# Antibody variants against a methyltransferase DNA-binding domain protein

The target is an Actinomycetes protein containing a methylated-DNA-[protein]-cysteine S-methyltransferase DNA-binding domain.

Target sequence: MDEELHEMIREVVRSIPRGRVATYGDVADLSRAPSPRLVGHVLNQDGHDLPWHRVLRANGTCAPHIADTQHQLLREEGVAVADGKIDLRTYRWEDAVTEKAEEPPGLW

Starting antibody Fv: VH: EVQLVQSGAEVKKPGASVKVSCKASGYTFTKFNMHWVRQAPGQGLEWIGGINPRYGTTFYRRKFQGRVTMTADTSTSTVYMELSSLRSEDTAVYYCARGGEDDDAFDYWGQGTLVTVSS VL: DVQVTQSPSSLSASVGDRVTITCRSSESVFMIFLNNLLSWYLHKPGKAPQLLIYEASTRASGVPDRFSGSGSGTDFTLTISSLQPEDFATYYCQQTGFDPFTFGQGTKVEIK

In silico complex, binder last:
Amino acid sequence: MDEELHEMIREVVRSIPRGRVATYGDVADLSRAPSPRLVGHVLNQDGHDLPWHRVLRANGTCAPHIADTQHQLLREEGVAVADGKIDLRTYRWEDAVTEKAEEPPGLW
Amino acid sequence: EVQLVQSGAEVKKPGASVKVSCKASGYTFTKFNMHWVRQAPGQGLEWIGGINPRYGTTFYRRKFQGRVTMTADTSTSTVYMELSSLRSEDTAVYYCARGGEDDDAFDYWGQGTLVTVSS
Amino acid sequence: DVQVTQSPSSLSASVGDRVTITCRSSESVFMIFLNNLLSWYLHKPGKAPQLLIYEASTRASGVPDRFSGSGSGTDFTLTISSLQPEDFATYYCQQTGFDPFTFGQGTKVEIK
Repeated sequence: MDEELHEMIREVVRSIPRGRVATYGDVADLSRAPSPRLVGHVLNQDGHDLPWHRVLRANGTCAPHIADTQHQLLREEGVAVADGKIDLRTYRWEDAVTEKAEEPPGLW
Repeated sequence: EVQLVQSGAEVKKPGASVKVSCKASGYTFTKFNMHWVRQAPGQGLEWIGGINPRYGTTFYRRKFQGRVTMTADTSTSTVYMELSSLRSEDTAVYYCARGGEDDDAFDYWGQGTLVTVSS
Repeated sequence: DVQVTQSPSSLSASVGDRVTITCRSSESVFMIFLNNLLSWYLHKPGKAPQLLIYEASTRASGVPDRFSGSGSGTDFTLTISSLQPEDFATYYCQQTGFDPFTFGQGTKVEIK
């Protein structure tokens, strides 16, 4: 794998804000990786220092072998988990679904 | 209702190129990768490569690198695979196959296109 | 490349038999953040391959429950609990954990 692509994938995952989530496909799109599987591979090999718990499968579920841990970490960040699913409409990282990167307006 | 419909059989001479099409319907074309798999007579299945149709990003098996080109036309929901410098061992049935969600398996397949390379 | 090797290469069986096919991967295809990236396909001559099982044990939509998959890491099994006439075909495993994607060499299931 291209080392620059590997690091871009890591940087995208690192950038997911606390209390937000992205899918493997979202991370792949943002890093220009050809496949969401490549994101899974990078996390498997080199994801221990990343907020991997913020990365979900396409339908808003977690991988079965880590689901309990991932749910716990997400709940600690204020992300609701209902019936093993996270509601992507509510919690999906805005940059993952839009080309326009816009700073949030102040409370004013 | 997902359908992948491929172009018809081709007969080619060694050294020529072939371009096979795969028209998708029944789903959001840009949401899923498309892959190409071939089966030579008496052989197993061999993955050739794939394309992310949203960005046109391709990934090819090394043995085909330099001979294969995959493109996607989002306006017609069609993926193309072109294989150049054909040899007799390229005689095979060529399939397009949709990668599933998370791209971990091929859930729908085209009907196949027989490409015959003979002198 | 990650190789997947099926066993047996062929077998003969009767309708109603239990059939077991194994697939061994040269590297673990378990992706802790996704699953075991191992799938099974049925292929009949003149037809497109059909997905049976993905992620080692998940049955694809419309696939009868006589098909089941098991295993993790490097060793995987497809089981047909009671073979039917339409099940005489060649079966392939495939790993998608590593590029390039690789298929097993196939297991031909023939009528005895």

The site centers on a helix bearing R37, G40, H41, L43 and N44, next to the nonpolar side chains of Y24, W52 and I66. It extends to the stretch from D29 to P36 and to a loop carrying R57 and A58. Antibody residues are marked VH or VL, and unmarked residues belong to the target. Numbering is sequential along each chain. All structures, and all verdicts on binding, are computed rather than measured. Each candidate is compared with the baseline, the best design up to that point.

## 1. VL F98S

VL F98 in CDR-L3 rests against target H41. Replacing it with serine is predicted to be neutral, and the baseline stands. The serine has no lasting contact, while VL M31 gains one with G40. The ring's contribution here appears small or easily offset.

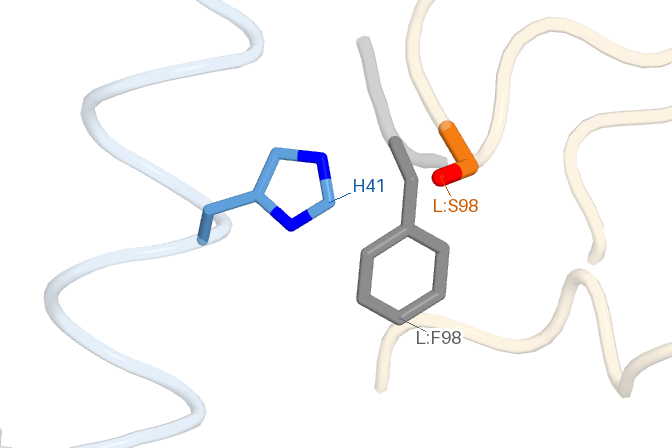
VL F98S beside H41, with the old side chain in gray, the new one in orange and the target in blue. Dashes in these pictures mark polar contacts in a single prediction; the discussion ignores those that don't recur across predictions.

## 2. VL N35S

In CDR-L1, VL N35 only grazes R57, P64 and H65. Serine leaves predicted binding about the same and is not kept. It brushes R57 and A63, and VL I32 loses contact with I66. Neither polar side chain engages the target closely, which may explain the tolerance.

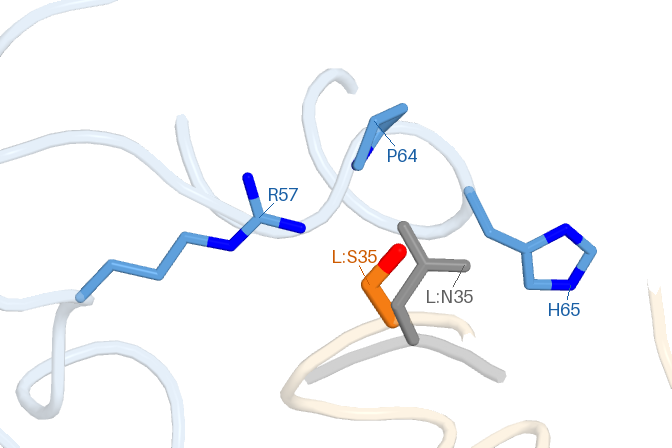
VL N35S near target R57, P64 and H65.

## 3. VH N33K

VH N33 in CDR-H1 hydrogen-bonds to the backbone of P34. The substitution to lysine is predicted to be deleterious, so asparagine stays. Lysine merely skims P34, S35 and P36, and both the backbone bond and the bond from VH D103 to S35 disappear. A long, charged side chain probably fits this spot poorly and disturbs its neighbor.

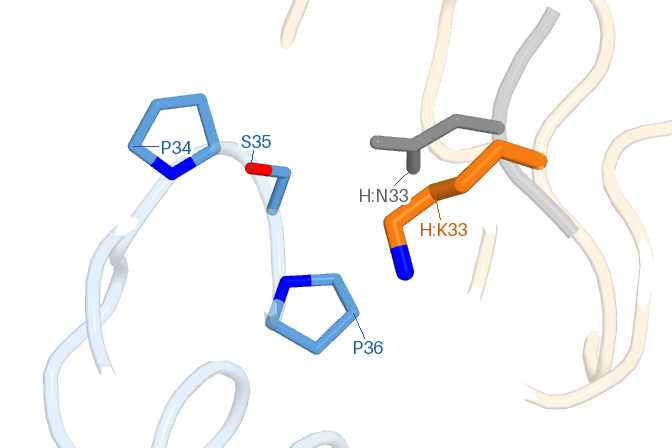
VH N33K with target P34, S35 and P36.

## 4. VH E101Q

VH E101 in CDR-H3 lies against A58, and glutamine removes its charge while keeping its size. The change is computed to be neutral and is not carried forward.

Glutamine still meets A58. Elsewhere, VH N52 bonds to D29, VH F59 reaches S35 and the VH D102 backbone bonds to R37, while VL gives up contacts with H41, Y24 and R37. These shifts may cancel, and the charge seems dispensable.

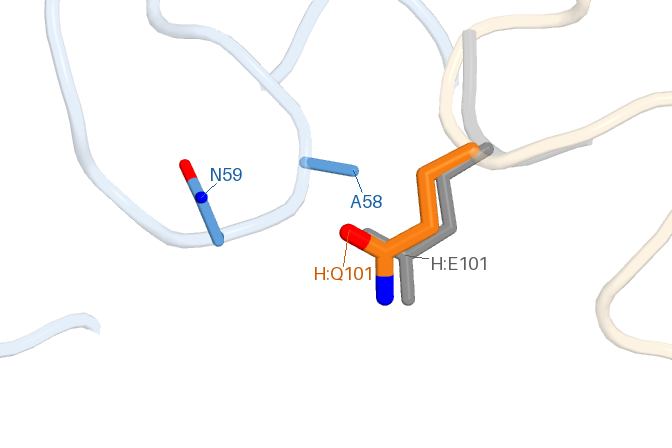
VH E101Q beside target A58 and N59.

## 5. VL F98Y

This substitution adds a hydroxyl to the VL F98 ring that touches H41. Predicted binding is essentially unchanged, and phenylalanine remains. Tyrosine leaves H41 and only brushes R37, while VH Y55 gains a hydrogen bond to the D29 backbone. As with serine, giving up the ring's contact appears to cost little.

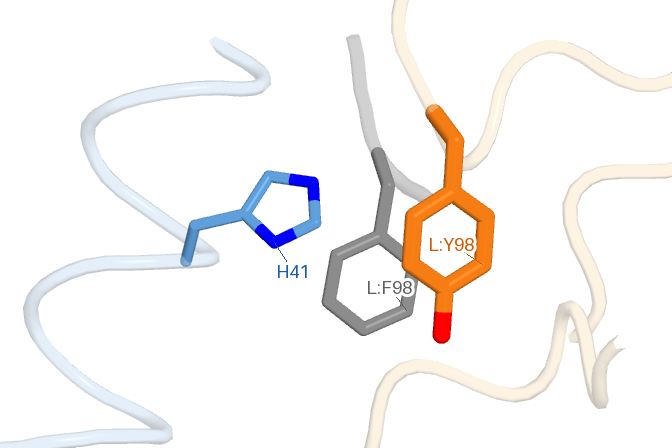
VL F98Y next to target H41.

## 6. VL M31N

VL M31 in CDR-L1 lies across H41 and N44 on the central helix. Asparagine is predicted to boost binding greatly, and this candidate becomes the baseline.

VL N31 keeps the N44 contact and hydrogen-bonds to the G40 backbone, while VL L34 settles against R37 and G40. The VL F33 backbone bond to Y24 and the VL F98 contact with H41 are lost. Glycine leaves the helix backbone accessible, so a short amide can plausibly bond there and let the loop sit closer.

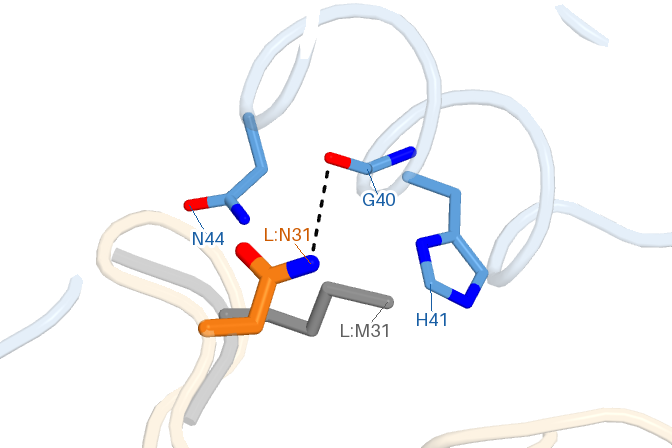
VL M31N against target G40, H41 and N44.

## 7. VH E101Y, VH A105S, VL N31M and VL T96D

In CDR-H3, VH E101 touches A58 and VH A105 has no stable target contact. VL N31 engages G40 and N44, and the VL T96 backbone in CDR-L3 bonds to R37. Together the substitutions are computed to be strongly unfavorable, and none is kept.

VH Y101 meets G25 and bonds to D26 and R92, VL D96 adds a salt bridge to R37, and VH S105 stays off the target. However, VL M31 touches H41 without the G40 bond, and VH D103 loses S35 and P36. Candidate 6 makes the return to methionine a likely cause, though the other substitutions may contribute.

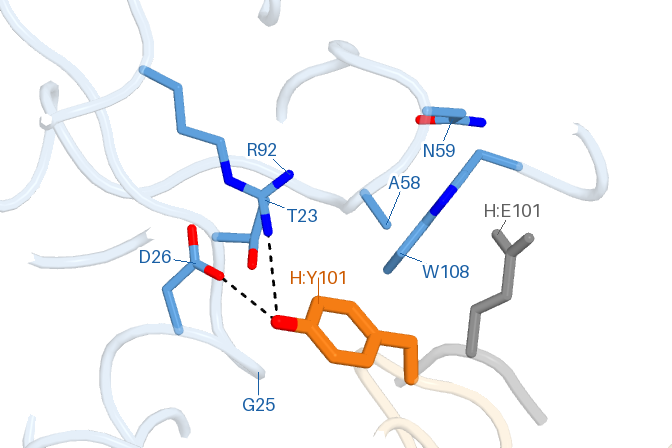
VH E101Y among target residues including G25, D26, A58 and R92.

## 8. VH R54K

VH R54 in CDR-H2 forms a salt bridge with D29. Lysine is predicted to be neutral, leaving the baseline in place. It preserves the bridge, and the contact between VH D102 and R57 becomes a salt bridge too. Either positive side chain seems able to partner D29.

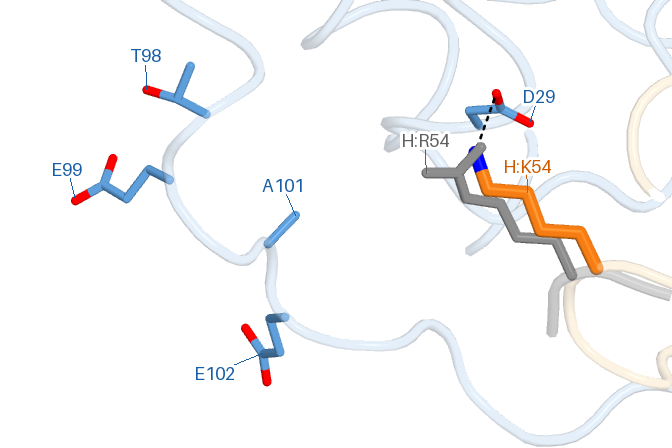
VH R54K with target D29, T98 and E99.

## 9. VL G97L

VL G97 in CDR-L3 hydrogen-bonds to H41 through its backbone. Introducing leucine is predicted to be beneficial, and it joins the baseline.

VL L97 keeps that bond, adds a backbone bond to R37 and lays its side chain against H41, which VL F98 also touches again. Backbone bonds from VL I32 to N44 and from VL L34 to R57 are lost. Leucine probably helps by covering H41, and it may also restrain a loop that glycine leaves flexible.

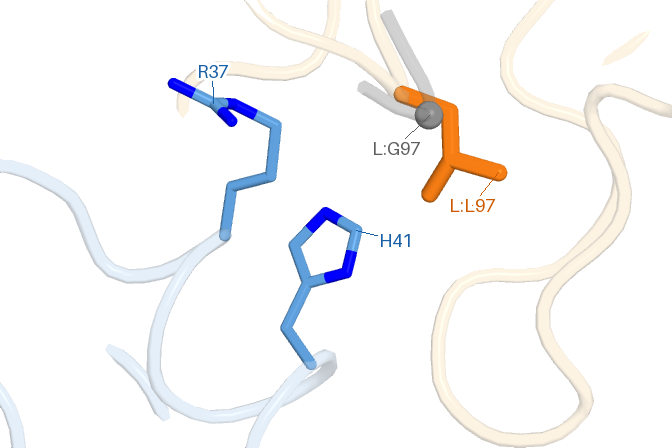
VL G97L beside target R37 and H41.

## 10. VH R54S, VH D103S, VL F33E and VL L97I

VH R54 pairs with D29, and VH D103 bonds to S35 and touches P36. VL F33 nestles among Y24, L43, N44, W52 and I66, while VL L97 engages R37 and H41. The combination is predicted to diminish binding and is set aside.

Neither serine holds a contact, whereas VL I97 reproduces those of leucine. VL E33 bonds to Y24 but loses W52 and I66, and VL N31 loses its G40 bond. Placing a carboxylate in a nonpolar pocket is a plausible penalty, but it cannot be separated from the VH losses.

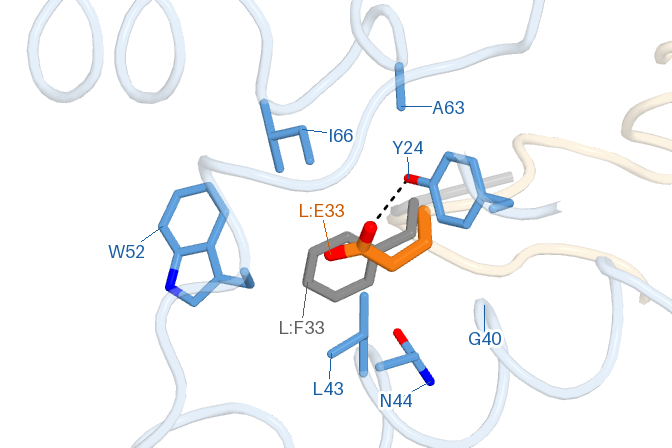
VL F33E amid target Y24, L43, N44, W52 and I66.

## 11. VH R54K

Lysine again replaces the arginine paired with D29, now in a baseline containing VL L97. The computed effect is negligible, and arginine is retained. The salt bridge persists with no other contact changes, supporting the view that the two residues are interchangeable here.

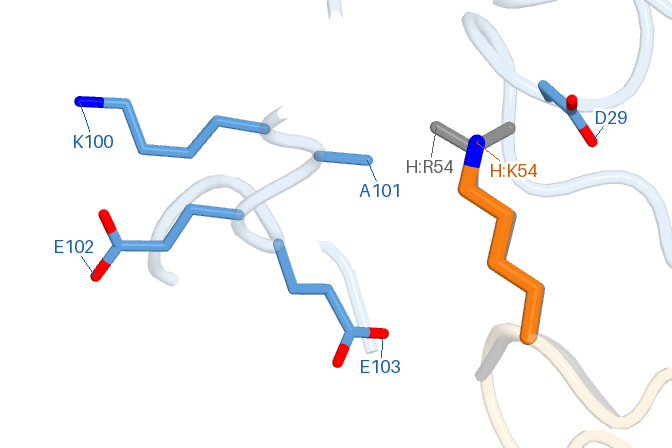
VH R54K near target D29, E102 and E103.

## 12. VH Y55F

VH Y55 in CDR-H2 leans on D29 and R32. Removing its hydroxyl is predicted to be neutral, so the baseline holds. Phenylalanine touches the same residues, suggesting that the ring supplies what this position contributes.

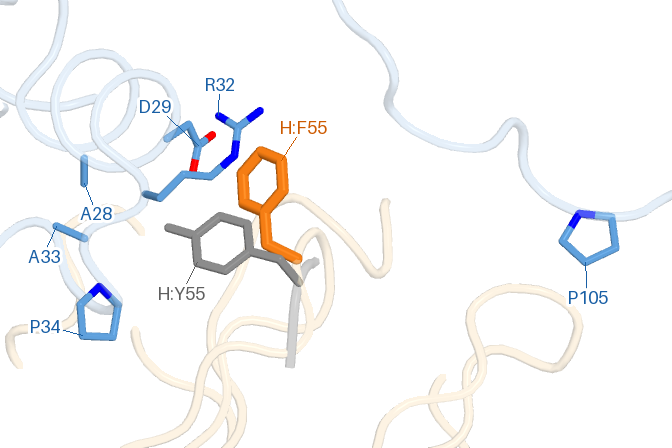
VH Y55F alongside target D29 and R32.

## 13. VH R54H, VH T57L, VH E101L and VL I32P

In CDR-H2, VH R54 pairs with D29 and VH T57 touches P34. VH E101 meets A58, and VL I32 in CDR-L1 contacts H65 and I66. This set is computed to be favorable, and all of it enters the baseline.

VH H54 gives up the salt bridge and only grazes T98. VH L57 spans R32 and P34, VH L101 spans A58 and W108, and VL P32 sits against N44. Broader nonpolar contact and a stiffer CDR-L1 are reasonable explanations, but no single substitution can take the credit.

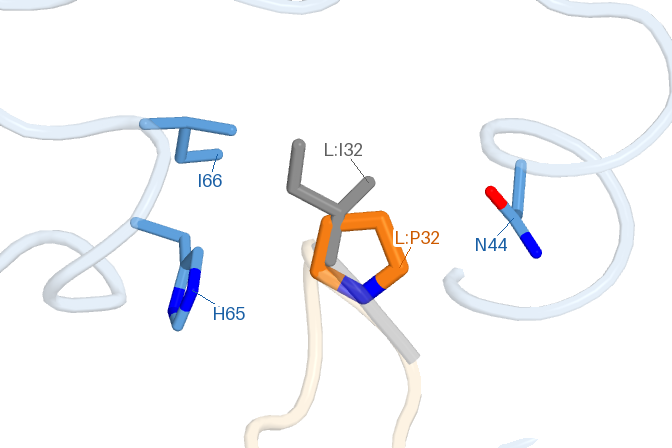
VL I32P with target N44, H65 and I66.

## 14. VH Y27A, VH R98Y, VH D102L and VL L34I

VH Y27 in CDR-H1 and VH R98 in CDR-H3 make no lasting target contact. VH D102 lies against R57 and A58 and bonds to the A58 backbone, while VL L34 touches R37 and G40. The candidate is predicted to be highly deleterious and is dropped.

VH L102 loses hold of the target, and VH A27 and VH Y98 remain out of contact. VL I34 keeps leucine's partners and adds a backbone bond to R57. Elsewhere, VH L57 loses R32 and VL F33 no longer rests against Y24. Losing the aspartate's contacts may be costly, but the substitutions outside the interface could also alter the support for the loops.

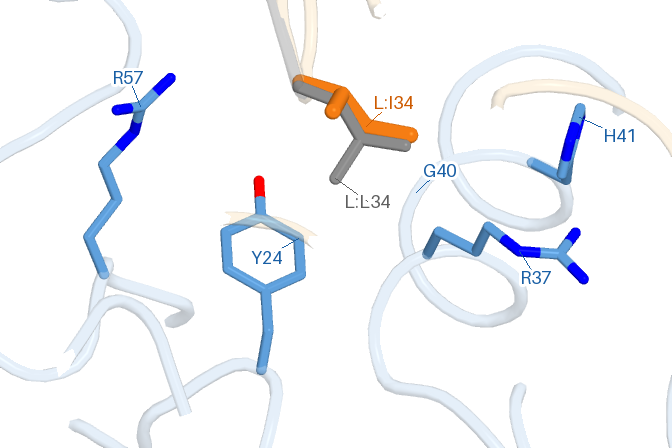
VL L34I near target R37, G40 and R57.

## 15. VL F33L

VL F33 contacts Y24, L43, N44, W52 and I66, and its backbone bonds to Y24. Leucine is predicted to diminish binding, so phenylalanine stays. The smaller side chain retains the other partners, but both interactions with Y24 vanish. Nonpolar character alone seems insufficient, and the pocket probably needs the ring's reach and flat shape.

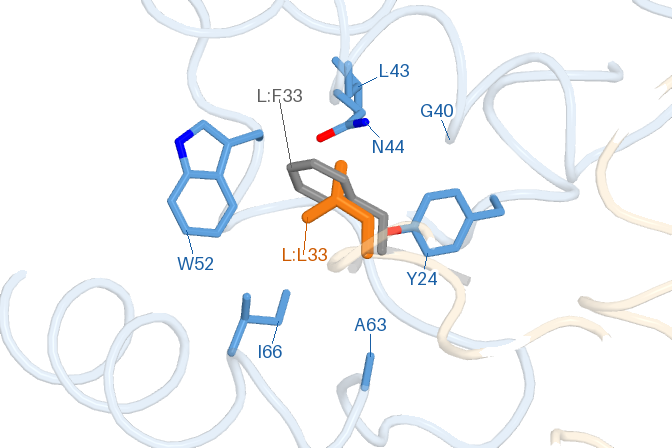
VL F33L surrounded by target Y24, L43, N44, W52 and I66.

## 16. VH N33I, VH H54R, VH Y55F and VH L101E

VH N33 bonds to the P34 backbone, and VH H54 skims T98. VH Y55 touches D29 and R32 and hydrogen-bonds to the latter, while VH L101 meets A58 and W108. The substitutions are predicted to be neutral as a group, and the baseline is unchanged.

VH I33 trades the backbone bond for contact with S35, and VH R54 restores the D29 salt bridge. VH F55 keeps only the ring contacts, and VH E101 loses W108. Gains and losses may balance. The result also hints that VH L57 or VL P32, both still present, matters in candidate 13, although neither is tested alone.

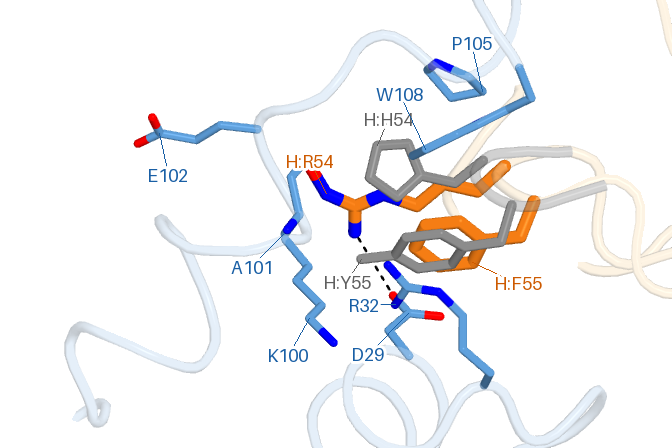
VH Y55F and VH H54R with target residues including D29 and R32.

## The best design and what the target favors

Candidate 13 is the best design overall, with predicted binding far better than that of the starting Fv and a confidently modelled interface. It carries VH R54H, VH T57L, VH E101L, VL M31N, VL I32P and VL G97L.

Final sequence: VH: EVQLVQSGAEVKKPGASVKVSCKASGYTFTKFNMHWVRQAPGQGLEWIGGINPHYGLTFYRRKFQGRVTMTADTSTSTVYMELSSLRSEDTAVYYCARGGLDDDAFDYWGQGTLVTVSS VL: DVQVTQSPSSLSASVGDRVTITCRSSESVFNPFLNNLLSWYLHKPGKAPQLLIYEASTRASGVPDRFSGSGSGTDFTLTISSLQPEDFATYYCQQTLFDPFTFGQGTKVEIK

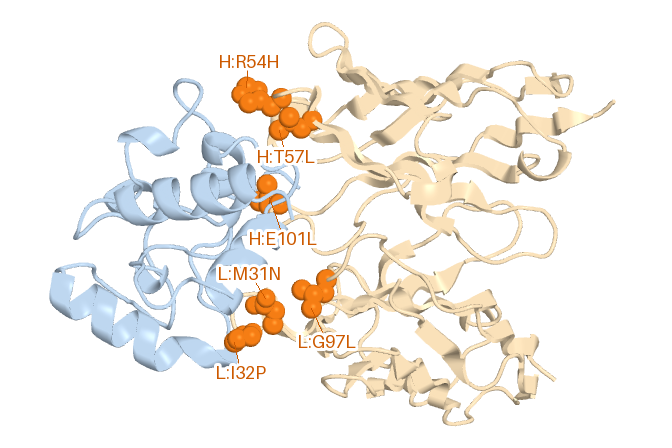
The final complex, with the target in pale blue, the antibody in pale orange and side chains that differ from the start as orange spheres.

The clearest predicted preferences lie where VL meets the central helix. They are a short amide at VL 31 to bond with the G40 backbone, phenylalanine at VL 33 to fill the pocket bordered by Y24, and leucine at VL 97 to cover H41. Each is supported by a single substitution.

On VH, the predictions favor keeping the aspartates at 102 and 103, which bond to A58 and S35, and placing leucines at 57 and 101 along with proline at VL 32. This evidence is less certain because it comes from combined changes. VH 54 accepts either arginine or lysine, and the best design has no salt bridge there at all. VH 55 takes tyrosine or phenylalanine, while VL 35 and VL 98 tolerate serine in the starting Fv.

The predictions argue against methionine at VL 31, leucine at VL 33 and lysine at VH 33, and more tentatively against an acid at VL 33. They favor preserving the fit of CDR-L1 around G40 and Y24 over adding polar contacts elsewhere.